The target is the UPF0102 protein CGSHiGG_01960 from Haemophilus influenzae.

Target sequence: MFSLKRQQGASFEHQARLFLESKGLTFIAANQNFKCGELDLIMNDKETIVFVEVRQRSHSAYGSAIESVDWRKQQKWLDAANLWLAKQNMSLEDANCRFDLIAFGKTPQDIQWIPNFLD

Starting nanobody, numbered sequentially along the chain: EVQLVESGGGLVRAGGSLRLSCAASLRTSSLRINAMGWFRQDPGKEREFVAAIRWRPDFTSYPDSVKGRFTISKDNARNAVYLQMNNLKPEDTAVYYCAVLVLDRRYYRLNPYWGQGTQVTVSS

Co-folded model of the target and the binder:
């Protein structure tokens, strides 16, 4: 049923969760899907809800503004976060939240954590 | 809400250099620059990506056609970006447009803004 690429992707998301837990964050949810977009990982950092995007660095640089053809993808991420928050009777405007990126290189040990990636 | 001021275009011979500048004025404190960059366009053609830089972290990106010849940099204090264009070729002739992607934290909306364009002409 699952491909090797899907298994590797799930492994990176799990490794991202473990990494963040080792930094003191606690797990809330993963893989939340909405019509407008999806949320890879949601963590709690004390009183802050942290929406985490998990990526693997392959051939292309992540973080290009136009790799970032992304601005639509970034907006979908914001919209999905707002929908998830609405289920908690919150909004992006009301909630204490942030958006973080975790990027992996070739191995799970090659990890880069960029807090407040959309800020 | 956002104004872009571009400068630095002109006429240059092949092999020469030009430096483009673009400064963004943000009208309210709720606005944040997400990224800035340049695109270029010949009449009747699609707009082509040239260079971009994220505001945080300051990652840069270029297509193969300009990589190694063009360098984008930023000045956080001035909300400005600069495009150093070296070893210019006639095929670099185009109108160059500055672009900024702005996050409005009041509504959590990302909006792009474009400059008026500046002509770059590279003669053979």
């Amino acid at each position: 049923m699952f491909s090797l690429k899907r298994q590797q992707g799930a492994s990176f998301e799990h490794q991202a969760r473990l990494f963040l837990e080792s930094k003191g964050l606690t797990f809330i949810a993963a893989n939340q899907n909405f019509k407008c977009g999806e949320l890879d990982l949601i963590m709690n950092d004390k009183e802050t809800i942290v929406f985490v995007e998990v990526r693997q660095r392959s051939h292309s640089a992540y973080g290009s503004a136009i790799e970032s053809v992304d601005w639509r993808k970034q907006q979908k991420w914001l919209d999905a976060a707002n929908l998830w928050l609405a289920k908690q009777n919150m909004s992006l405007e009301d909630a204490n939240c942030r958006f973080d990126l975790i990027a992996f290189g070739k191995t799970p040990q090659d990890i880069q954590w960029i807090p407040n990636f959309l800020d | 809400e956002v104004q872009l001021v571009e400068s630095g275009g002109g006429l240059v011979r092949a092999g020469g250099s030009l430096r483009l500048s673009c400064a963004a004025s943000l009208r309210t404190s709720s606005l944040r620059i997400n990224a800035m960059g340049w695109f270029r366009q010949d009449p009747g053609k699609e707009r082509e990506f040239v260079a971009a830089i994220r505001w945080r972290p300051d990652f840069t990106s270029y297509p193969d056609s300009v990589k190694g010849r063009f360098t984008i940099s930023k000045d956080n204090a001035r909300n400005a970006v600069y495009l150093q264009m070296n070893n210019l070729k006639p095929e670099d002739t185009a109108v160059y447009y500055c672009a900024v992607l702005v996050l409005d934290r009041r509504y959590y909306r990302l909006n792009p803004y474009w400059g008026q364009g500046t002509q770059v002409t590279v003669s053979s």

All structures and outcomes described here were computed, and none came from a binding experiment.

## Trial 1: S61N

S61N, in the binder's CDR2, was predicted to be tolerated. Ser61 had packed against the target's Ser64 and hydrogen-bonded to it. Asparagine kept the packing and bonded to the backbone of target Gly63 and Ser64, so one small polar residue apparently did the job of another. The starting sequence remained the working design.

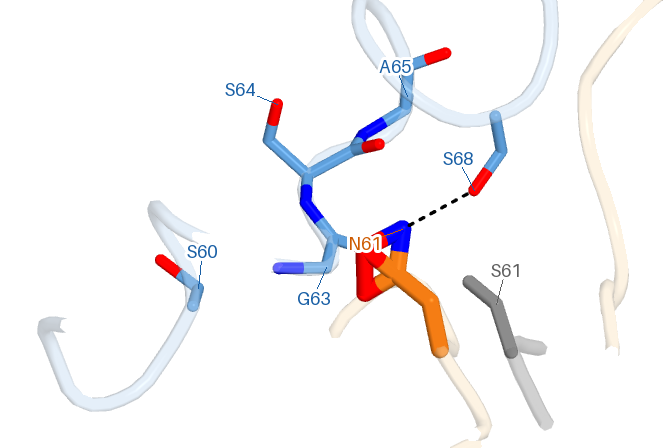
S61N near target Gly63 and Ser64, with the old side chain gray, the new one orange and target residues blue. Only one of the repeated predictions is pictured each time, with dashes for its possible hydrogen bonds; a bond that most other predictions lack is treated as absent in the text.

## Trial 2: L101D + Y108L + R109Q

Predicted affinity decreased sharply with L101D + Y108L + R109Q, all in CDR3, and the variant was dropped. Leu101 had rested on the target's Trp71, Tyr108 on its Leu78 and Leu92, and Arg109 had formed a salt bridge with its Asp79. The variant could not be placed reliably on the target. A carboxylate beside Trp71, the missing ring or the lost charge could each have contributed.

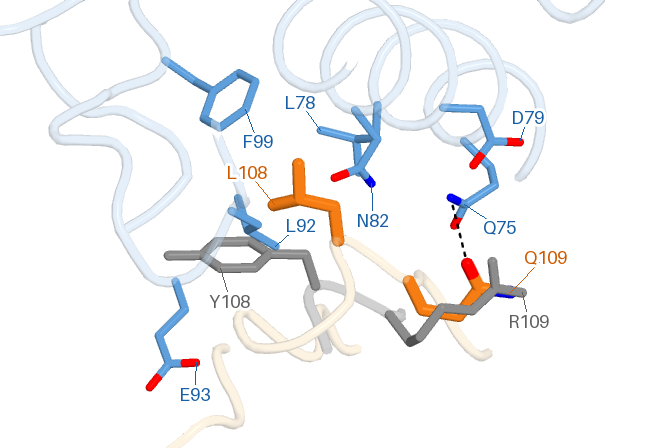
Y108L and R109Q with target Gln75, Leu78, Asp79 and Leu92.

## Trial 3: I53P + R56V + L101P

I53P + R56V + L101P was predicted to be severely damaging and was not kept. In CDR2, Ile53 had no persistent contact, while Arg56 had hydrogen-bonded to the backbone of target Pro115 and Asn116. No convincing complex emerged. Valine has no side-chain donor for such bonds, and the prolines may have distorted CDR2 and CDR3, including the Trp71 contact at position 101. These effects could not be separated.

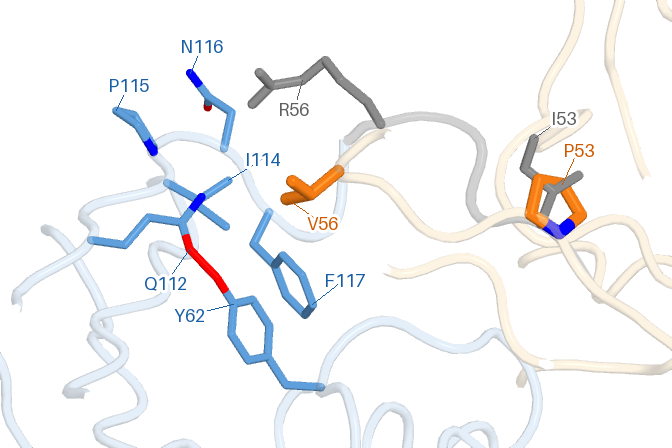
R56V and I53P, laid onto the earlier design's pose, near target Pro115, Asn116 and Phe117.

## Trial 4: R56L + R109Y + L110H

With R56L + R109Y + L110H, the modelled interface deteriorated badly, leaving the working design unchanged. The binding orientation became uncertain. The mutations removed the polar side chain at 56, the charge that had paired with target Asp79, and the leucine lying against Gln74 and Leu78 on the target's helix. Histidine may have been too polar for that last site, but it was never tested alone.

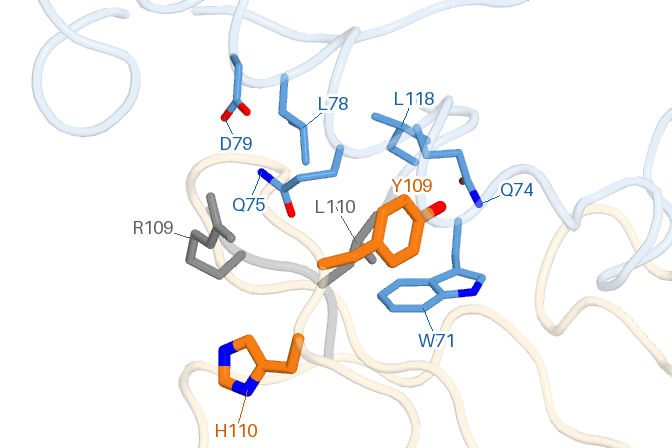
R109Y and L110H, superimposed on the earlier design's pose, beside target Gln74, Gln75, Leu78 and Asp79.

## Trial 5: A35L

A35L, in CDR1, left predicted affinity essentially unchanged. Neither alanine nor leucine made lasting contact with the target, so the added bulk seemed to find nothing to bury against. Elsewhere, the binder's Ser61 picked up packing with target Gly63, to no evident benefit. Ala35 stayed.

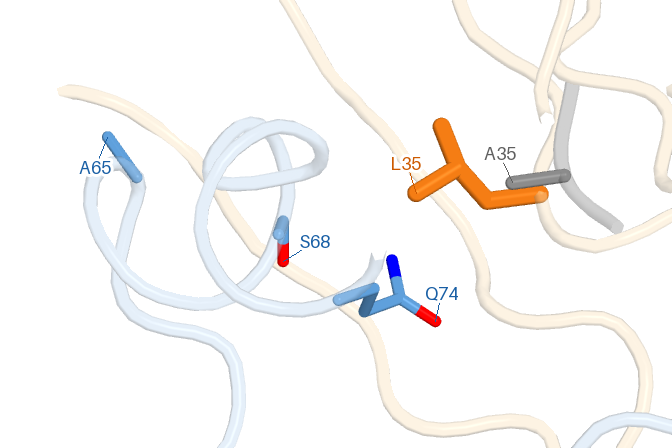
A35L with target Ala65, Ser68 and Gln74.

## Trial 6: R54P + F59W + L110D

A large decrease in predicted affinity followed R54P + F59W + L110D, which was discarded. In CDR2, Arg54 had packed on the target's Phe117 and hydrogen-bonded to its backbone, and Phe59 had lain against target Tyr62 and Ile114. The variant had no well-defined position on the target. Proline could not have reproduced arginine's bonding, and aspartate at 110 would have brought a charge up to target Leu78. Either was a plausible cause, so the result said little about tryptophan at 59.

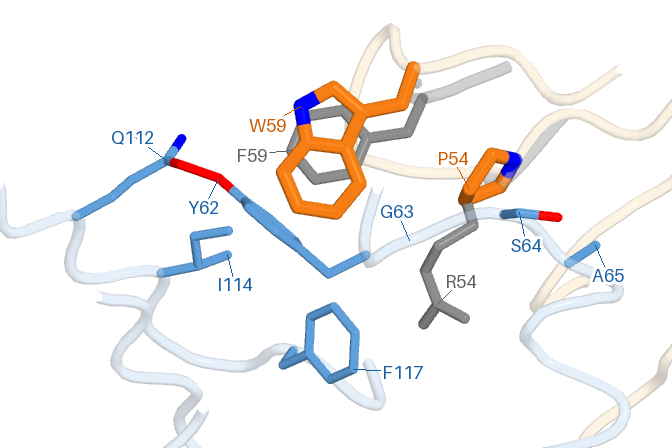
F59W and R54P, laid onto the earlier design's pose, with target Tyr62, Ile114 and Phe117.

## Trial 7: Y108W

Y108W was predicted to be advantageous and became the working design. Like tyrosine, this CDR3 tryptophan packed against target Leu78 and Leu92, but it also reached Phe99 and hydrogen-bonded to the backbone of Leu92. The indole probably filled this hydrophobic patch more completely while offering its NH to a carbonyl. The gain came despite losing the bond from this residue's backbone to target Gln75, as well as the salt bridge from binder Arg109 to target Asp79.

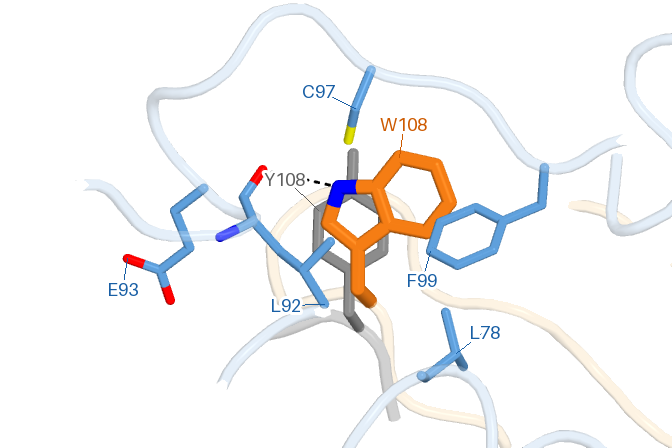
Y108W among target Leu78, Leu92 and Phe99.

## Trial 8: F59R + L101A + P112H

The modelled interface deteriorated severely under F59R + L101A + P112H, and the variant was set aside. Each mutation altered a nonpolar contact: Phe59 with target Tyr62 and Ile114, Leu101 with Ile66 and Trp71, and CDR3's Pro112 with Trp71. No trustworthy arrangement of the complex was found. Disturbing the packing in CDR2 and around Trp71 at once may have been too much, though no single mutation could be blamed.

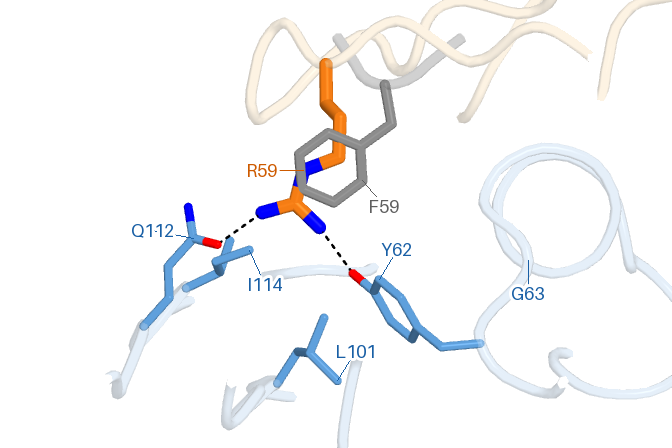
F59R near the target's Tyr62, Gln112 and Ile114.

## Trial 9: I33M

I33M was predicted to be tolerated, with no gain. Ile33, in CDR1, had made no consistent contact, and methionine only grazed the target's Asp119. The position appeared peripheral, and isoleucine was retained.

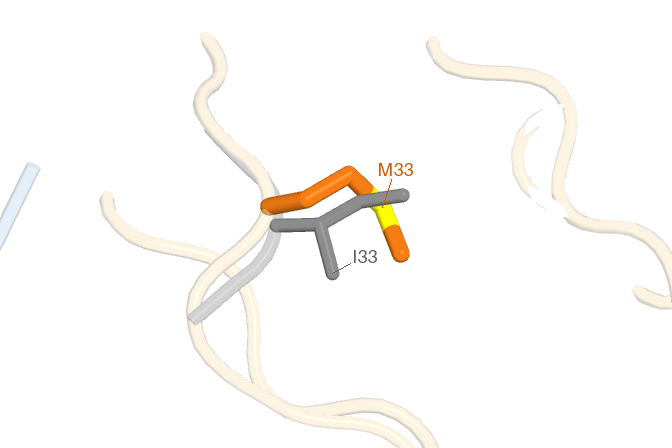
I33M, with no target residue close enough to be drawn.

## Trial 10: N34D + R106Y + L110F

For N34D + R106Y + L110F, predicted affinity held about level. Aspartate preserved the hydrogen bond that CDR1's Asn34 had made to target Gln74, and CDR3 position 106 merely brushed target Glu93 as either residue. Phe110 kept leucine's packing on target Trp71, Gln74 and Leu78 and extended it to Gln75 and Leu118, but lost a bond from its backbone to Trp71.

The binder's Trp108 and Arg109 gained contacts with target Gln75, while Arg54 lost its bond to the target's Phe117 backbone. Gains and losses may have cancelled, and none of the mutations was carried forward.

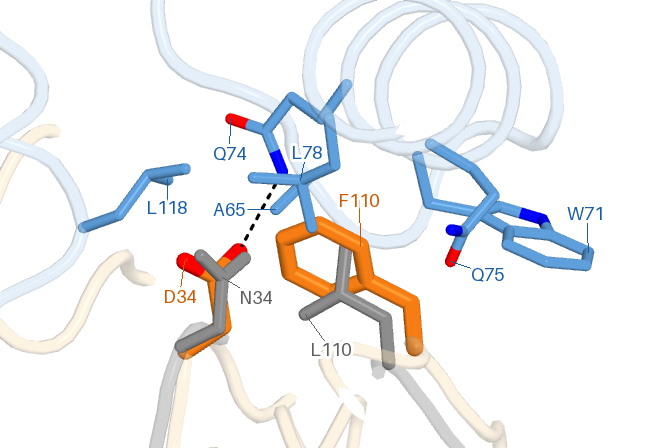
L110F and N34D with target Trp71, Gln74, Leu78 and Leu118.

## Trial 11: G37W

The modelled interface improved with G37W, which joined Y108W in the working design. Gly37, in CDR1, had scarcely reached target Ile66, whereas tryptophan packed against Val69 in the same target loop. Binder Arg54 also gained a hydrogen bond to target Ser68, and the Trp108 backbone recovered its bond to target Gln75. The benefit may have come from the new hydrophobic contact, from these adjustments, or from both.

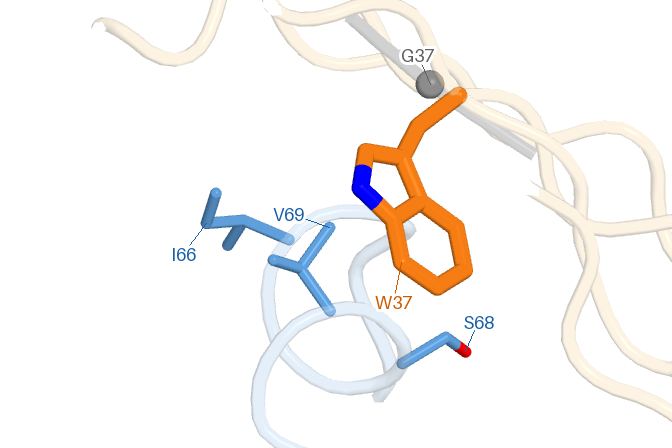
G37W beside target Ile66, Ser68 and Val69.

## Trial 12: R54F

R54F alone was predicted to be highly damaging, and arginine was kept. Arg54 had packed on target Ala65 and Phe117 while hydrogen-bonding to Ser68, Gln74 and the Phe117 backbone. Phenylalanine kept none of this and lay against target Tyr62 instead.

The whole binder shifted, separating its Asn34 from target Gln74, Phe49 from Ile66, and Phe59 from Ile114. New packing by binder Phe49 on target Gly63 and Trp114 on Ile66 did not compensate. Arginine's long, donor-rich side chain seemed to fix the binding orientation, a reading that also fitted the proline variant in trial 6.

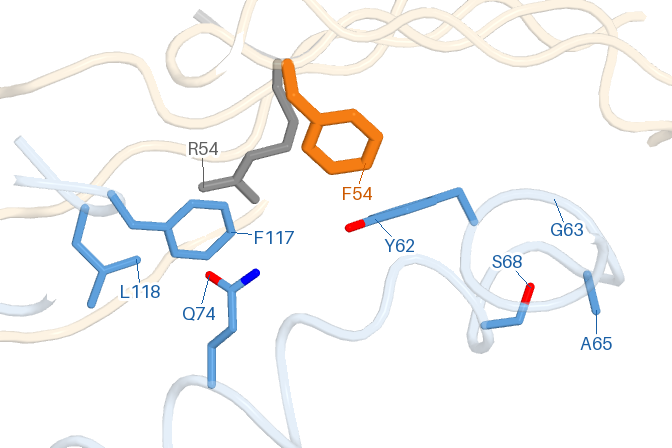
R54F with target Tyr62, Ala65, Ser68, Gln74 and Phe117.

## Trial 13: R105H

Predicted affinity decreased with R105H, so it was not adopted. Arg105, in CDR3, had formed a salt bridge with the target's Asp119, which histidine hardly reached. Being shorter and mostly uncharged at neutral pH, histidine was probably a poor partner for the carboxylate. New packing between binder Phe59 and target Gly63 did not offset the loss.

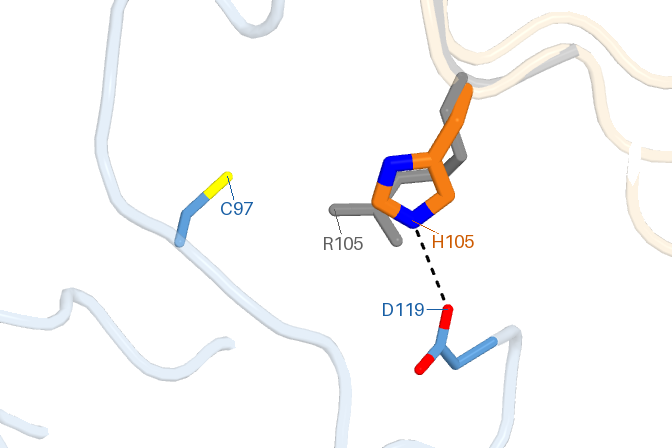
R105H with target Cys97 and Asp119.

## Trial 14: L110F

Tested on its own, L110F was predicted to be tolerated. As in trial 10, the ring added target Gln75 and Leu118 to leucine's packing partners, Trp71, Gln74 and Leu78, and the binder's backbone bond to Gln75 survived. The wider contact brought no clear gain, suggesting that leucine already covered the site adequately. Leu110 stayed in the working design.

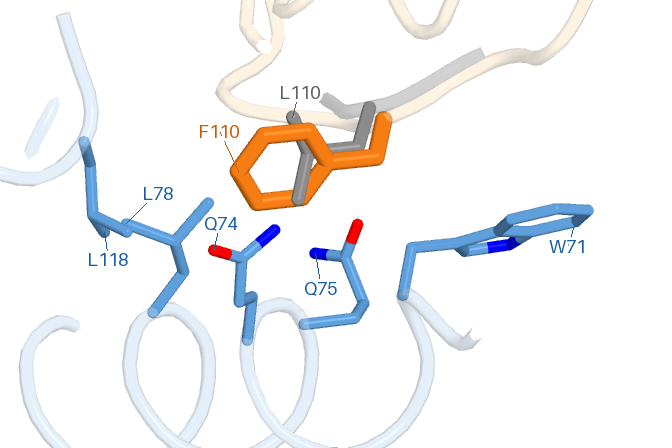
L110F against target Trp71, Gln74, Gln75, Leu78 and Leu118.

## Trial 15: W37G + R56N + L101V

Predicted affinity increased with W37G + R56N + L101V, and all three were carried forward. Restoring glycine removed the contact between position 37 and target Val69. Val101, however, packed on Val69 and Trp71, where leucine had packed on Ser68 and Trp71. Asn56 kept arginine's hydrogen bonds to the backbone of target Pro115 and Asn116, so these evidently needed no positive charge.

Valine may have taken over the tryptophan's role at Val69, and the shorter asparagine may have cost less to order than arginine. Neither mutation was tested alone, so the credit could not be divided.

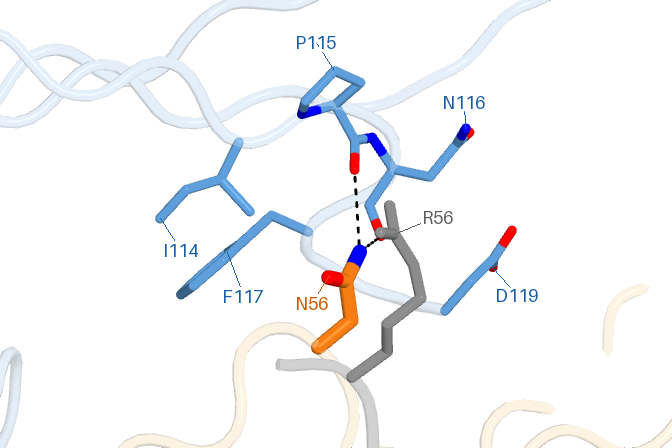
R56N beside target Pro115, Asn116 and Phe117.

## What the predictions favored

The best design came from trial 15 and differed from the start by R56N + L101V + Y108W. Its predicted affinity was far higher than the starting nanobody's, and its interface was modelled with confidence.

Final sequence: EVQLVESGGGLVRAGGSLRLSCAASLRTSSLRINAMGWFRQDPGKEREFVAAIRWNPDFTSYPDSVKGRFTISKDNARNAVYLQMNNLKPEDTAVYYCAVVVLDRRYWRLNPYWGQGTQVTVSS

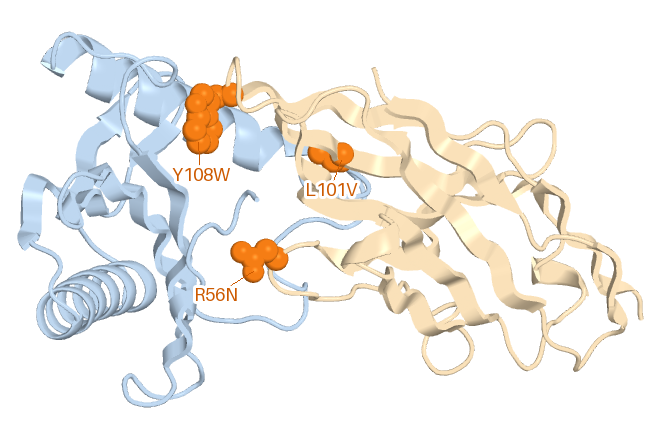
The whole final complex, with the target pale blue, the binder pale orange and side chains that differ from the start as orange spheres.

Around the target's helix, the predictions favored hydrophobic side chains from CDR3. Tryptophan did better than tyrosine at binder position 108, spanning target Leu78, Leu92 and Phe99. Leucine or phenylalanine served at 110, while Val101 and Pro112 covered target Trp71. Both improvements after Y108W put a nonpolar group on target Val69, from position 37 or 101.

Along the target's C-terminal loop, they favored well-placed polar groups: Arg54 bonding to the target's Phe117 backbone and nearby Gln74, asparagine or arginine at 56 for the Pro115 and Asn116 backbone, and Arg105 paired with Asp119. Binder Asn34 also bonded to target Gln74, and Pro57 and Phe59 packed around target Ile114. The mutations tried at binder positions 33, 35 and 61 made little difference.

The clearest things to avoid were phenylalanine at 54 and histidine at 105. Charged residues at the hydrophobic positions 59, 101 and 110, nonpolar residues at 56, and new prolines in the binding loops also looked unfavorable, although that evidence came only from combined mutations.